The surface that this nanobody covered on NusB, a transcription antitermination protein from Blochmanniella floridana, was mostly helical and mixed hydrophobic side chains with small polar ones. The structures were computed, and the effects on binding, however believable, were predicted and never measured.

Target: MKSITRRFARLCALQALYAWQLSKNDYTMISNYVIKIQNIQNFNISYFLTLYIGVIHTIKELNTLMIPYLSRGLKAIDYIEYSVLLIALFELTQCCDVPYKVVINEAIELAKIFGSEKSHKFINGVLDKIITEKLYKG

Starting nanobody: QVQLVESGGGLVQAGGSLRLSCAASGSISSDDFMGWYRQAPGKQRELVAAILIGGLIVYADSVKGRFTLSRDNAKNTVYLQMNSLKPEDTAVYYCNVVVQQLYWGQGTQVTVSS

This is the structural model for those sequences.
């Protein structure tokens, strides 16, 4: 139940972040639009707003985490892949009630739906390195 | 069915302070998004500050260091402490909360005179 509504919230957050990157400076308008057009029964609005607003307001910190693992830097990354990484890293660093294996699985599923044929392998590789090298001390 | 009541607005001189309150009639939890937005005449409503799921608090760049968002769970109330107010902060301030659906308060006017 909670996982199903959060999965839809991630999907909405990805689409909102993609639109935000294209439109610049209208992120409040974008979130209001997304909330208006979606089916409330399947939509965890609080989780959507947390991901979308949280990513935007922590984007510098999230970029700092991912840049060392992007061979061609931020400008060469596909906007969908970038947005998937942003959501996943936000969840890994700020949503401590979500197990990291769930975060990775959800990122891979988003990449399969919206990304290119190999996007999910790229996403998995980047996240695995960040988790083992930066987020866990084990 | 959540009712939100904002209070604490008013007229204040530049450099002054105000404390806005948003009291909720229903229970709100750490799983509920809460935010303060503002709308100046002729402008679109913009986010000022929010408490995200898990307790992370975010602020618009224009208010960082001057505004502080806090919550009193015993009173079901969210506060926005606004210090070092500027004429550009003049707006109607709205709180919102998401409990299964999005609820807005009625708004409270903040006017900052030069």
């Amino acid at each position: 139940m909670k996982s199903i509504t959060r999965r839809f919230a991630r999907l909405c957050a990805l689409q909102a972040l993609y639109a935000w990157q294209l439109s610049k400076n209208d992120y409040t308008m974008i979130s209001n639009y997304v909330i208006k057009i979606q089916n409330i029964q399947n939509f965890n609005i609080s989780y959507f707003l947390t991901l979308y607003i949280g990513v935007i307001h922590t984007i510098k910190e999230l970029n700092t985490l991912m840049i060392p693992y992007l061979s061609r830097g931020l400008k060469a990354i596909d906007y969908i892949e970038y947005s998937v990484l942003l959501i996943a890293l936000f969840e890994l660093t700020q949503c401590c009630d979500v197990p990291y294996k769930v975060v990775i699985n959800e990122a891979i599923e988003l990449a399969k739906i919206f990304g290119s044929e190999k996007s999910h392998k790229f996403i998995n590789g980047v996240l695995d390195k960040i988790i083992t090298e930066k987020l866990y001390k084990g | 069915q959540v009712q939100l009541v904002e209070s604490g607005g008013g007229l204040v001189q530049a450099g002054g302070s105000l404390r806005l309150s948003c009291a909720a009639s229903g229970s709100i939890s750490s799983d509920d998004f809460m935010g303060w937005y503002r709308q100046a005449p002729g402008k679109q409503r913009e986010l000022v500050a929010a408490i995200l799921i898990g307790g992370l608090i975010v602020y618009a760049d224009s208010v960082k260091g001057r505004f502080t968002l806090s919550r009193d769970n015993a009173k079901n109330t969210v506060y926005l402490q606004m210090n070092s107010l500027k004429p550009e902060d003049t707006a109607v301030y709205y709180c919102n909360v998401v409990v299964q659906q999005l609820y807005w308060g009625q708004g409270t006017q903040v006017t900052v005179s030069s």

Residues are numbered sequentially along each chain, without an antibody numbering scheme. At the start, the binder's Phe33, Ile53 and Val98 gathered around the target's Ser46. CDR2 extended to the target's His57, Phe90 and Gln94, while the framework covered target Tyr27 and Thr28. Each step was compared with the incumbent, the best design up to that point.

The first step, I53K+Y59S, came out behind in the prediction. In CDR2, the binder's Ile53 had rested against target Ser46, Tyr47 and Thr50, with a backbone hydrogen bond to Thr50, and its Tyr59 had made a backbone hydrogen bond to target His57. The variant could not be placed reliably. A charged lysine may have suited the site poorly, but the two substitutions could not be separated.

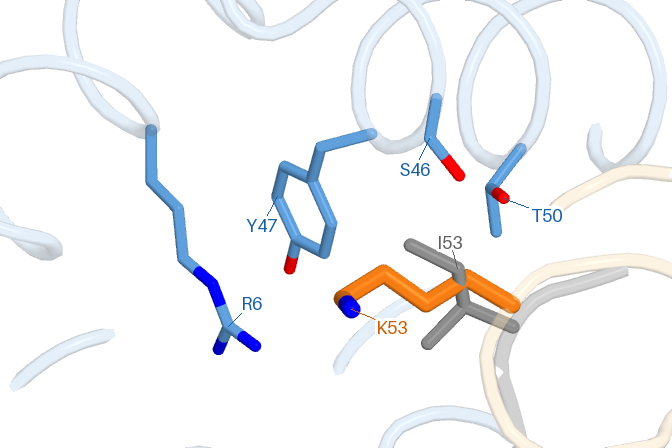
I53K is shown with target Arg6, Ser46, Tyr47 and Thr50, with the old side chain gray, the new one orange and target residues blue. The close-ups each come from a single predicted structure, whose polar contacts are dashed; the discussion ignores those that don't recur across predictions.

V98L was predicted to destabilize the complex severely. Val98, in CDR3, had lain against target Ile45 and Ser46 and hydrogen-bonded to Ser46 through the backbone. With leucine, no dependable binding geometry emerged, which suggested too little room for the longer side chain.

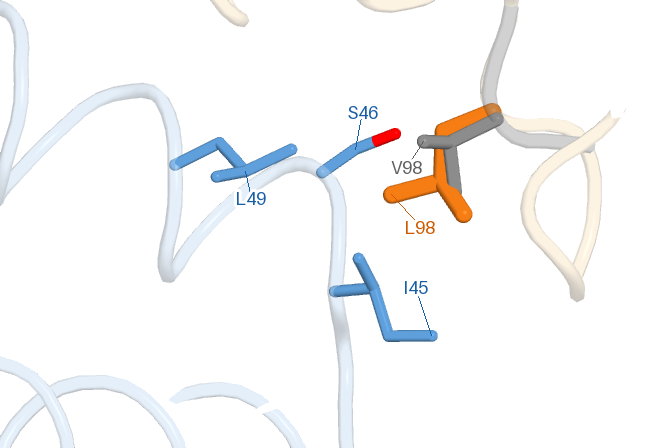
V98L, laid onto the earlier design's pose, appears with target Ile45, Ser46 and Leu49.

Y59F made no real difference to the prediction. Phenylalanine kept the backbone hydrogen bond to the target's His57, so the tyrosine hydroxyl appeared dispensable. The starting design remained the incumbent.

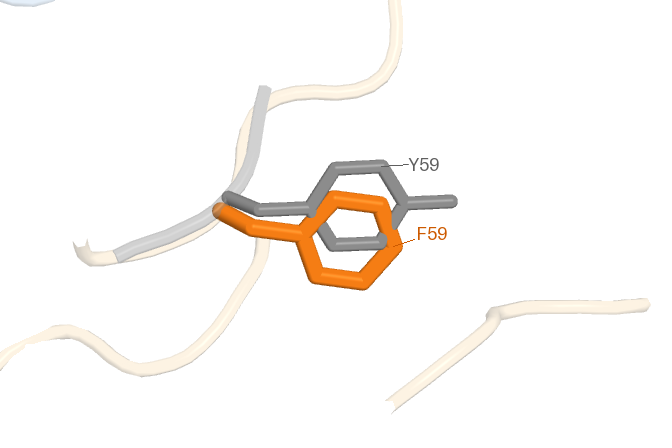
Y59F is shown alone, with no target residue near enough to draw.

With I53F, the design came out far behind in the prediction. Isoleucine's fit against target Ser46, Tyr47 and Thr50 gave way to an uncertain placement of the binder. Both side chains are hydrophobic, so the bulk and rigidity of the ring were the likelier problem.

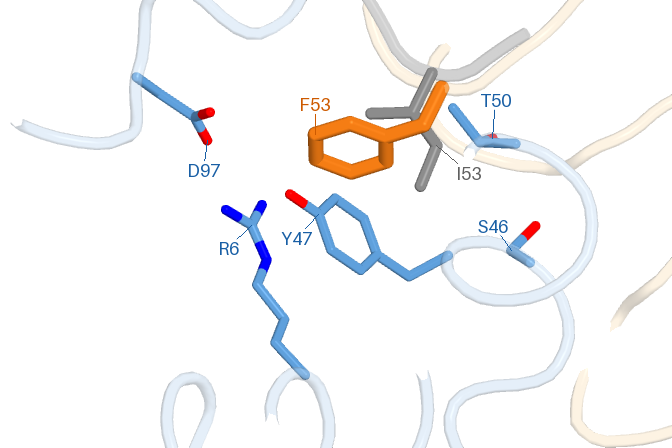
I53F is drawn among target Arg6, Ser46, Tyr47, Thr50 and Asp97.

F33I+Y59L was predicted to destabilize the complex. In CDR1, Phe33 had touched the target's Ser46, Leu49 and Ile53, with a backbone hydrogen bond to Ser46. Isoleucine retained the packing on Ser46 and Leu49 but lost the rest. The binder's Leu59 kept the backbone bond to target His57, and its Leu102 gained contact with target Ile45. The visible losses were at position 33, although this pair could not establish the cause.

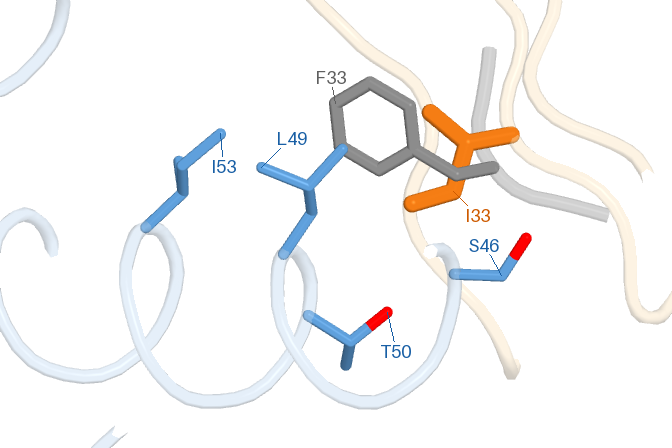
F33I is shown beside target Ser46, Leu49, Thr50 and Ile53.

V98I fell far behind in the prediction. Valine's contacts with target Ile45 and Ser46 were replaced by no trustworthy arrangement. Isoleucine preserves valine's branching and adds just one carbon, so this result, together with leucine's, pointed to a tight size limit.

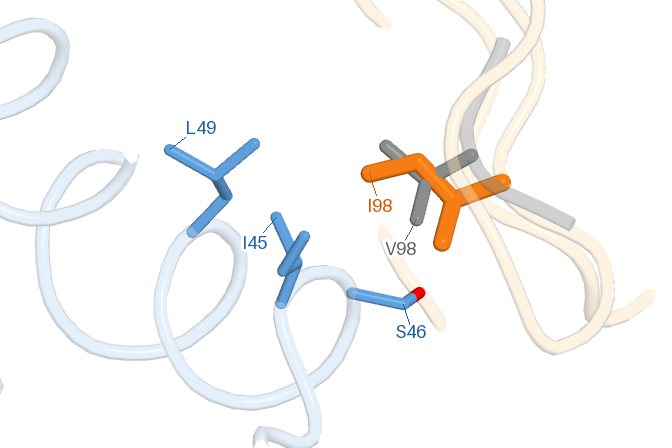
V98I appears with target Ile45, Ser46 and Leu49.

For V58L, the prediction was a strongly destabilized complex. Val58 in CDR2 had leaned on the target's His57, whereas the leucine variant had no well-defined position on the target. Leucine branches one carbon farther from the backbone, and that shape may have fitted poorly here.

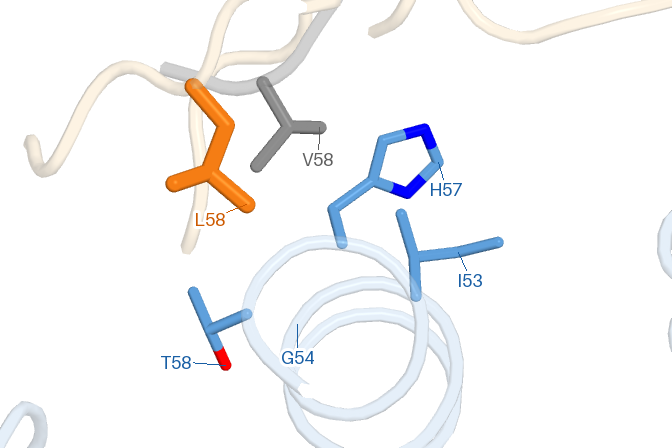
V58L is shown with target Ile53, Gly54, His57 and Thr58.

Q100D came out ahead in the prediction and became the incumbent. Gln100 in CDR3 had only grazed the target's Ile45, and aspartate made no persistent contact with the target. The contacts did not explain the gain, though an effect on loop shape or overall charge was possible.

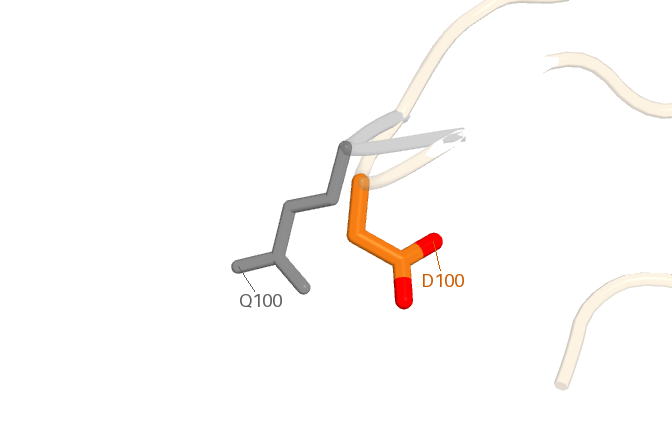
Q100D is drawn without target residues, since none lies close enough.

F33L+L52W was predicted to destabilize the complex greatly. The binder's Phe33 had spanned the target's Ser46, Leu49 and Ile53, while Leu52 in CDR2 had rested on target Thr50. The variant could not be positioned with confidence. Losing one ring could have left a gap and adding a larger one could have caused crowding, but neither substitution was tested alone.

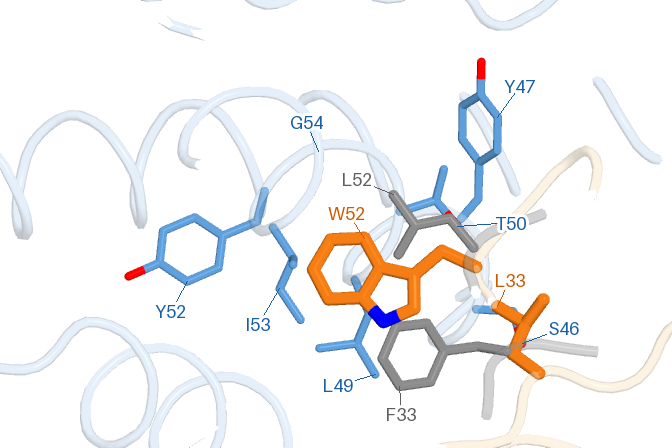
F33L+L52W, laid onto the earlier design's pose, is shown with target Ser46, Tyr47, Leu49, Thr50, Tyr52, Ile53 and Gly54.

F33H came out behind in the prediction. Histidine preserved the backbone hydrogen bond to target Ser46 and the packing on Ser46 and Leu49, but no longer reached the target's Ile53. The binder's Leu56 also lost touch with target Gln94. As isoleucine had missed the same target Ile53, this hydrophobic patch seemed to need the reach of phenylalanine's larger, nonpolar ring.

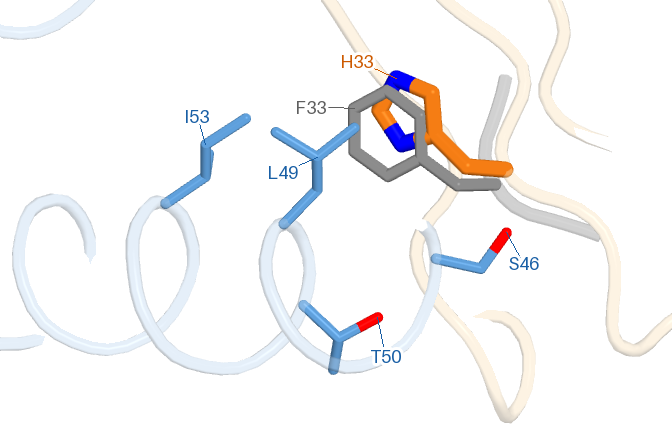
F33H appears beside target Ser46, Leu49, Thr50 and Ile53.

V98A+L102Q was predicted to stabilize the complex, and both substitutions were carried forward with Asp100. Alanine still met the target's Ile45 and Ser46, as valine had. Farther along CDR3, Leu102 had only brushed target Ile35 and Ile45, whereas glutamine settled against Ile35. Its unbranched chain may have reached that edge more easily, but this step alone could not assign the credit.

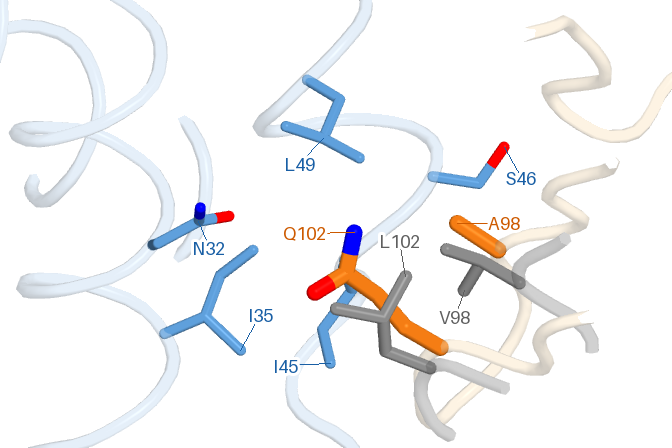
V98A+L102Q is shown with target Asn32, Ile35, Ile45, Ser46 and Leu49.

D100Y left the design far behind in the prediction. Aspartate had made at most glancing contact with target Phe43 and Ile45, while tyrosine lay against target Thr5, Phe43 and Asn44. The added packing did not account for the loss. Perhaps the ring disturbed CDR3, or the negative charge had been useful.

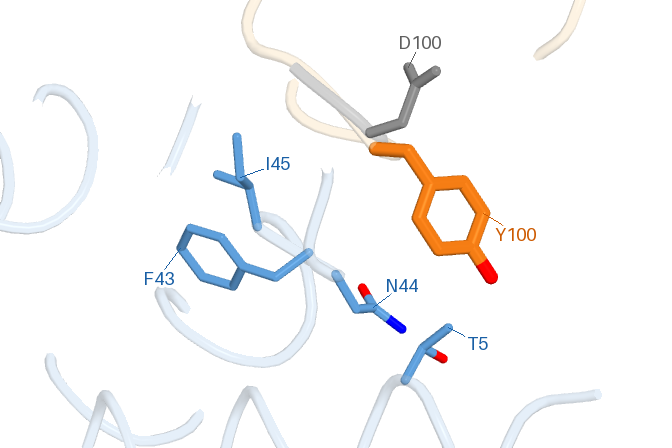
D100Y is drawn with target Thr5, Phe43, Asn44 and Ile45.

I53V moved ahead in the prediction and joined the incumbent. The binder's Val53 kept isoleucine's contacts with target Ser46, Tyr47 and Thr50, including the backbone hydrogen bond to Thr50. With the partners unchanged, the reason was uncertain, but a smaller side chain may have eased a snug fit, consistent with the result for phenylalanine.

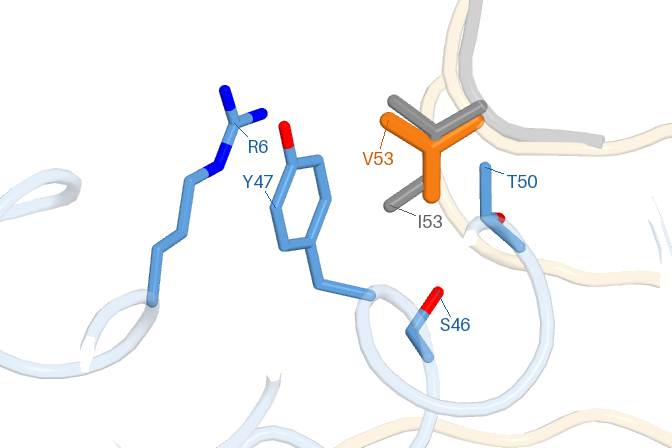
I53V is shown among target Arg6, Ser46, Tyr47 and Thr50.

The reversion A98V left the prediction essentially level, and alanine stayed. Both residues packed against target Ile45 and Ser46 and made the backbone hydrogen bond to Ser46. The site thus seemed to accept either small side chain. This also suggested that L102Q had supplied the gain in the earlier pair, although binder position 53 had changed in between.

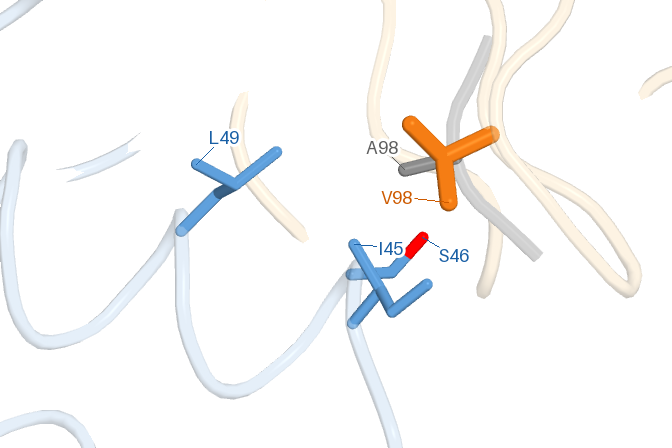
A98V appears with target Ile45, Ser46 and Leu49.

V58I+A98V came out about even with the incumbent and was not kept, the prediction having scarcely moved. Ile58 held valine's contact with target His57 and added one with the target's Ile53, while position 98 kept its partners. Since A98V alone had been neutral, V58I appeared neutral too. Isoleucine shares valine's branch next to the backbone, so shape probably mattered more than size at position 58, though leucine had been tried in an earlier background.

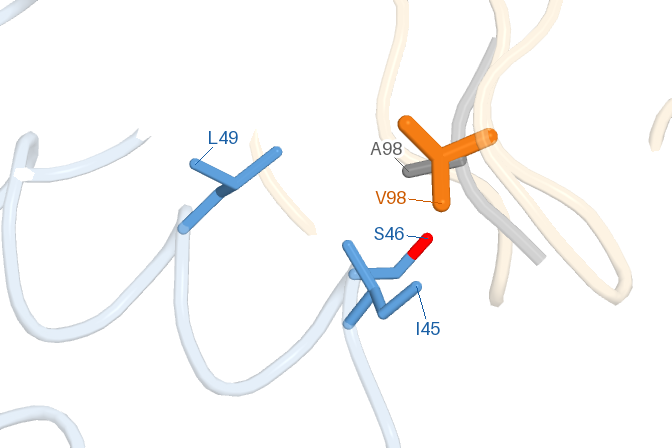
The A98V substitution of this pair is shown with target Ile45, Ser46 and Leu49.

Q102M was predicted neither to stabilize nor to destabilize the complex appreciably, so glutamine remained. Methionine kept the contact with target Ile35 and also reached Leu49, while the binder's Ala98 lost its packing on target Ser46. The tie suggested that a flexible, unbranched chain served here whether or not its tip was polar.

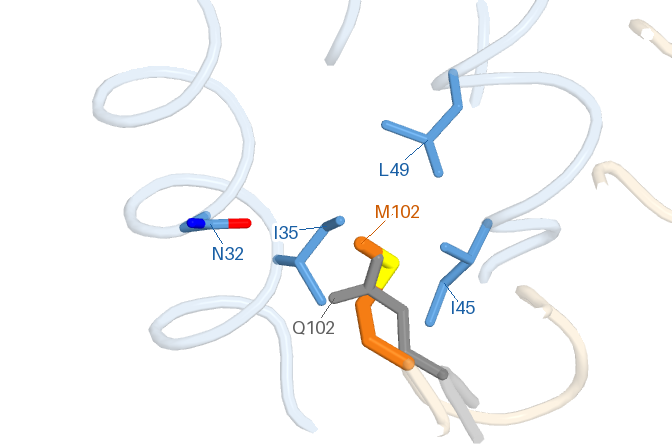
Q102M is drawn with target Asn32, Ile35, Ile45 and Leu49.

V53Q drew level with the incumbent in the prediction, and valine was retained. Glutamine preserved the packing on target Ser46, Tyr47 and Thr50 and the backbone bond to Thr50, and added a hydrogen bond to Ser46. That bond may only have repaid the cost of taking an amide out of water. The position evidently tolerated some length and polarity in a flexible, uncharged side chain.

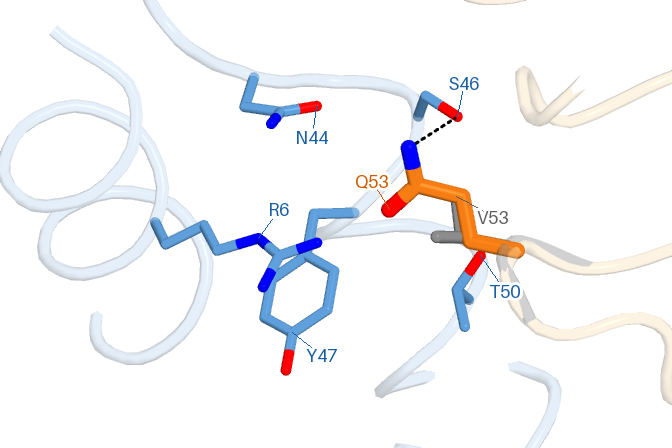
V53Q is shown with target Arg6, Asn44, Ser46, Tyr47 and Thr50.

The best design overall carried I53V+V98A+Q100D+L102Q. It came out far ahead of the start in the prediction, with a confidently modelled interface.

Final nanobody: QVQLVESGGGLVQAGGSLRLSCAASGSISSDDFMGWYRQAPGKQRELVAAILVGGLIVYADSVKGRFTLSRDNAKNTVYLQMNSLKPEDTAVYYCNVAVDQQYWGQGTQVTVSS

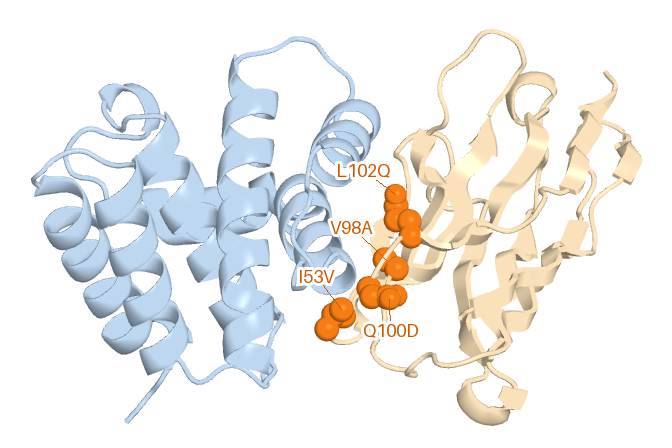
The whole final complex is shown with the target pale blue, the binder pale orange and the side chains that differ from the start as orange spheres.

The predictions favored a close, uncrowded fit along the target helix from Ile45 to His57, with backbone hydrogen bonds from binder positions 33 and 98 to Ser46, from 53 to Thr50 and from 59 to His57. Phenylalanine was preferred at binder position 33, reaching the target's Leu49 and Ile53. The favored choices elsewhere on the binder were alanine or valine at 98, valine or glutamine at 53, valine or isoleucine at 58, and tyrosine or phenylalanine at 59. At the edge of the site, aspartate did best at 100, and glutamine or methionine at 102 against target Ile35.

The binder's Leu52 on target Thr50 and Leu56 on target Phe90 and Gln94 extended the interface, as did framework Tyr37, Gln44 and Leu47 over the target's Tyr27, Thr28, Met29 and Ile53. None of these was varied alone, so their preferences remained open. The predictions argued against anything larger than valine at binder position 98, leucine at 58, bulky rings at 53 or 100, and giving up Phe33. Extra contacts were not enough in themselves to improve predicted binding.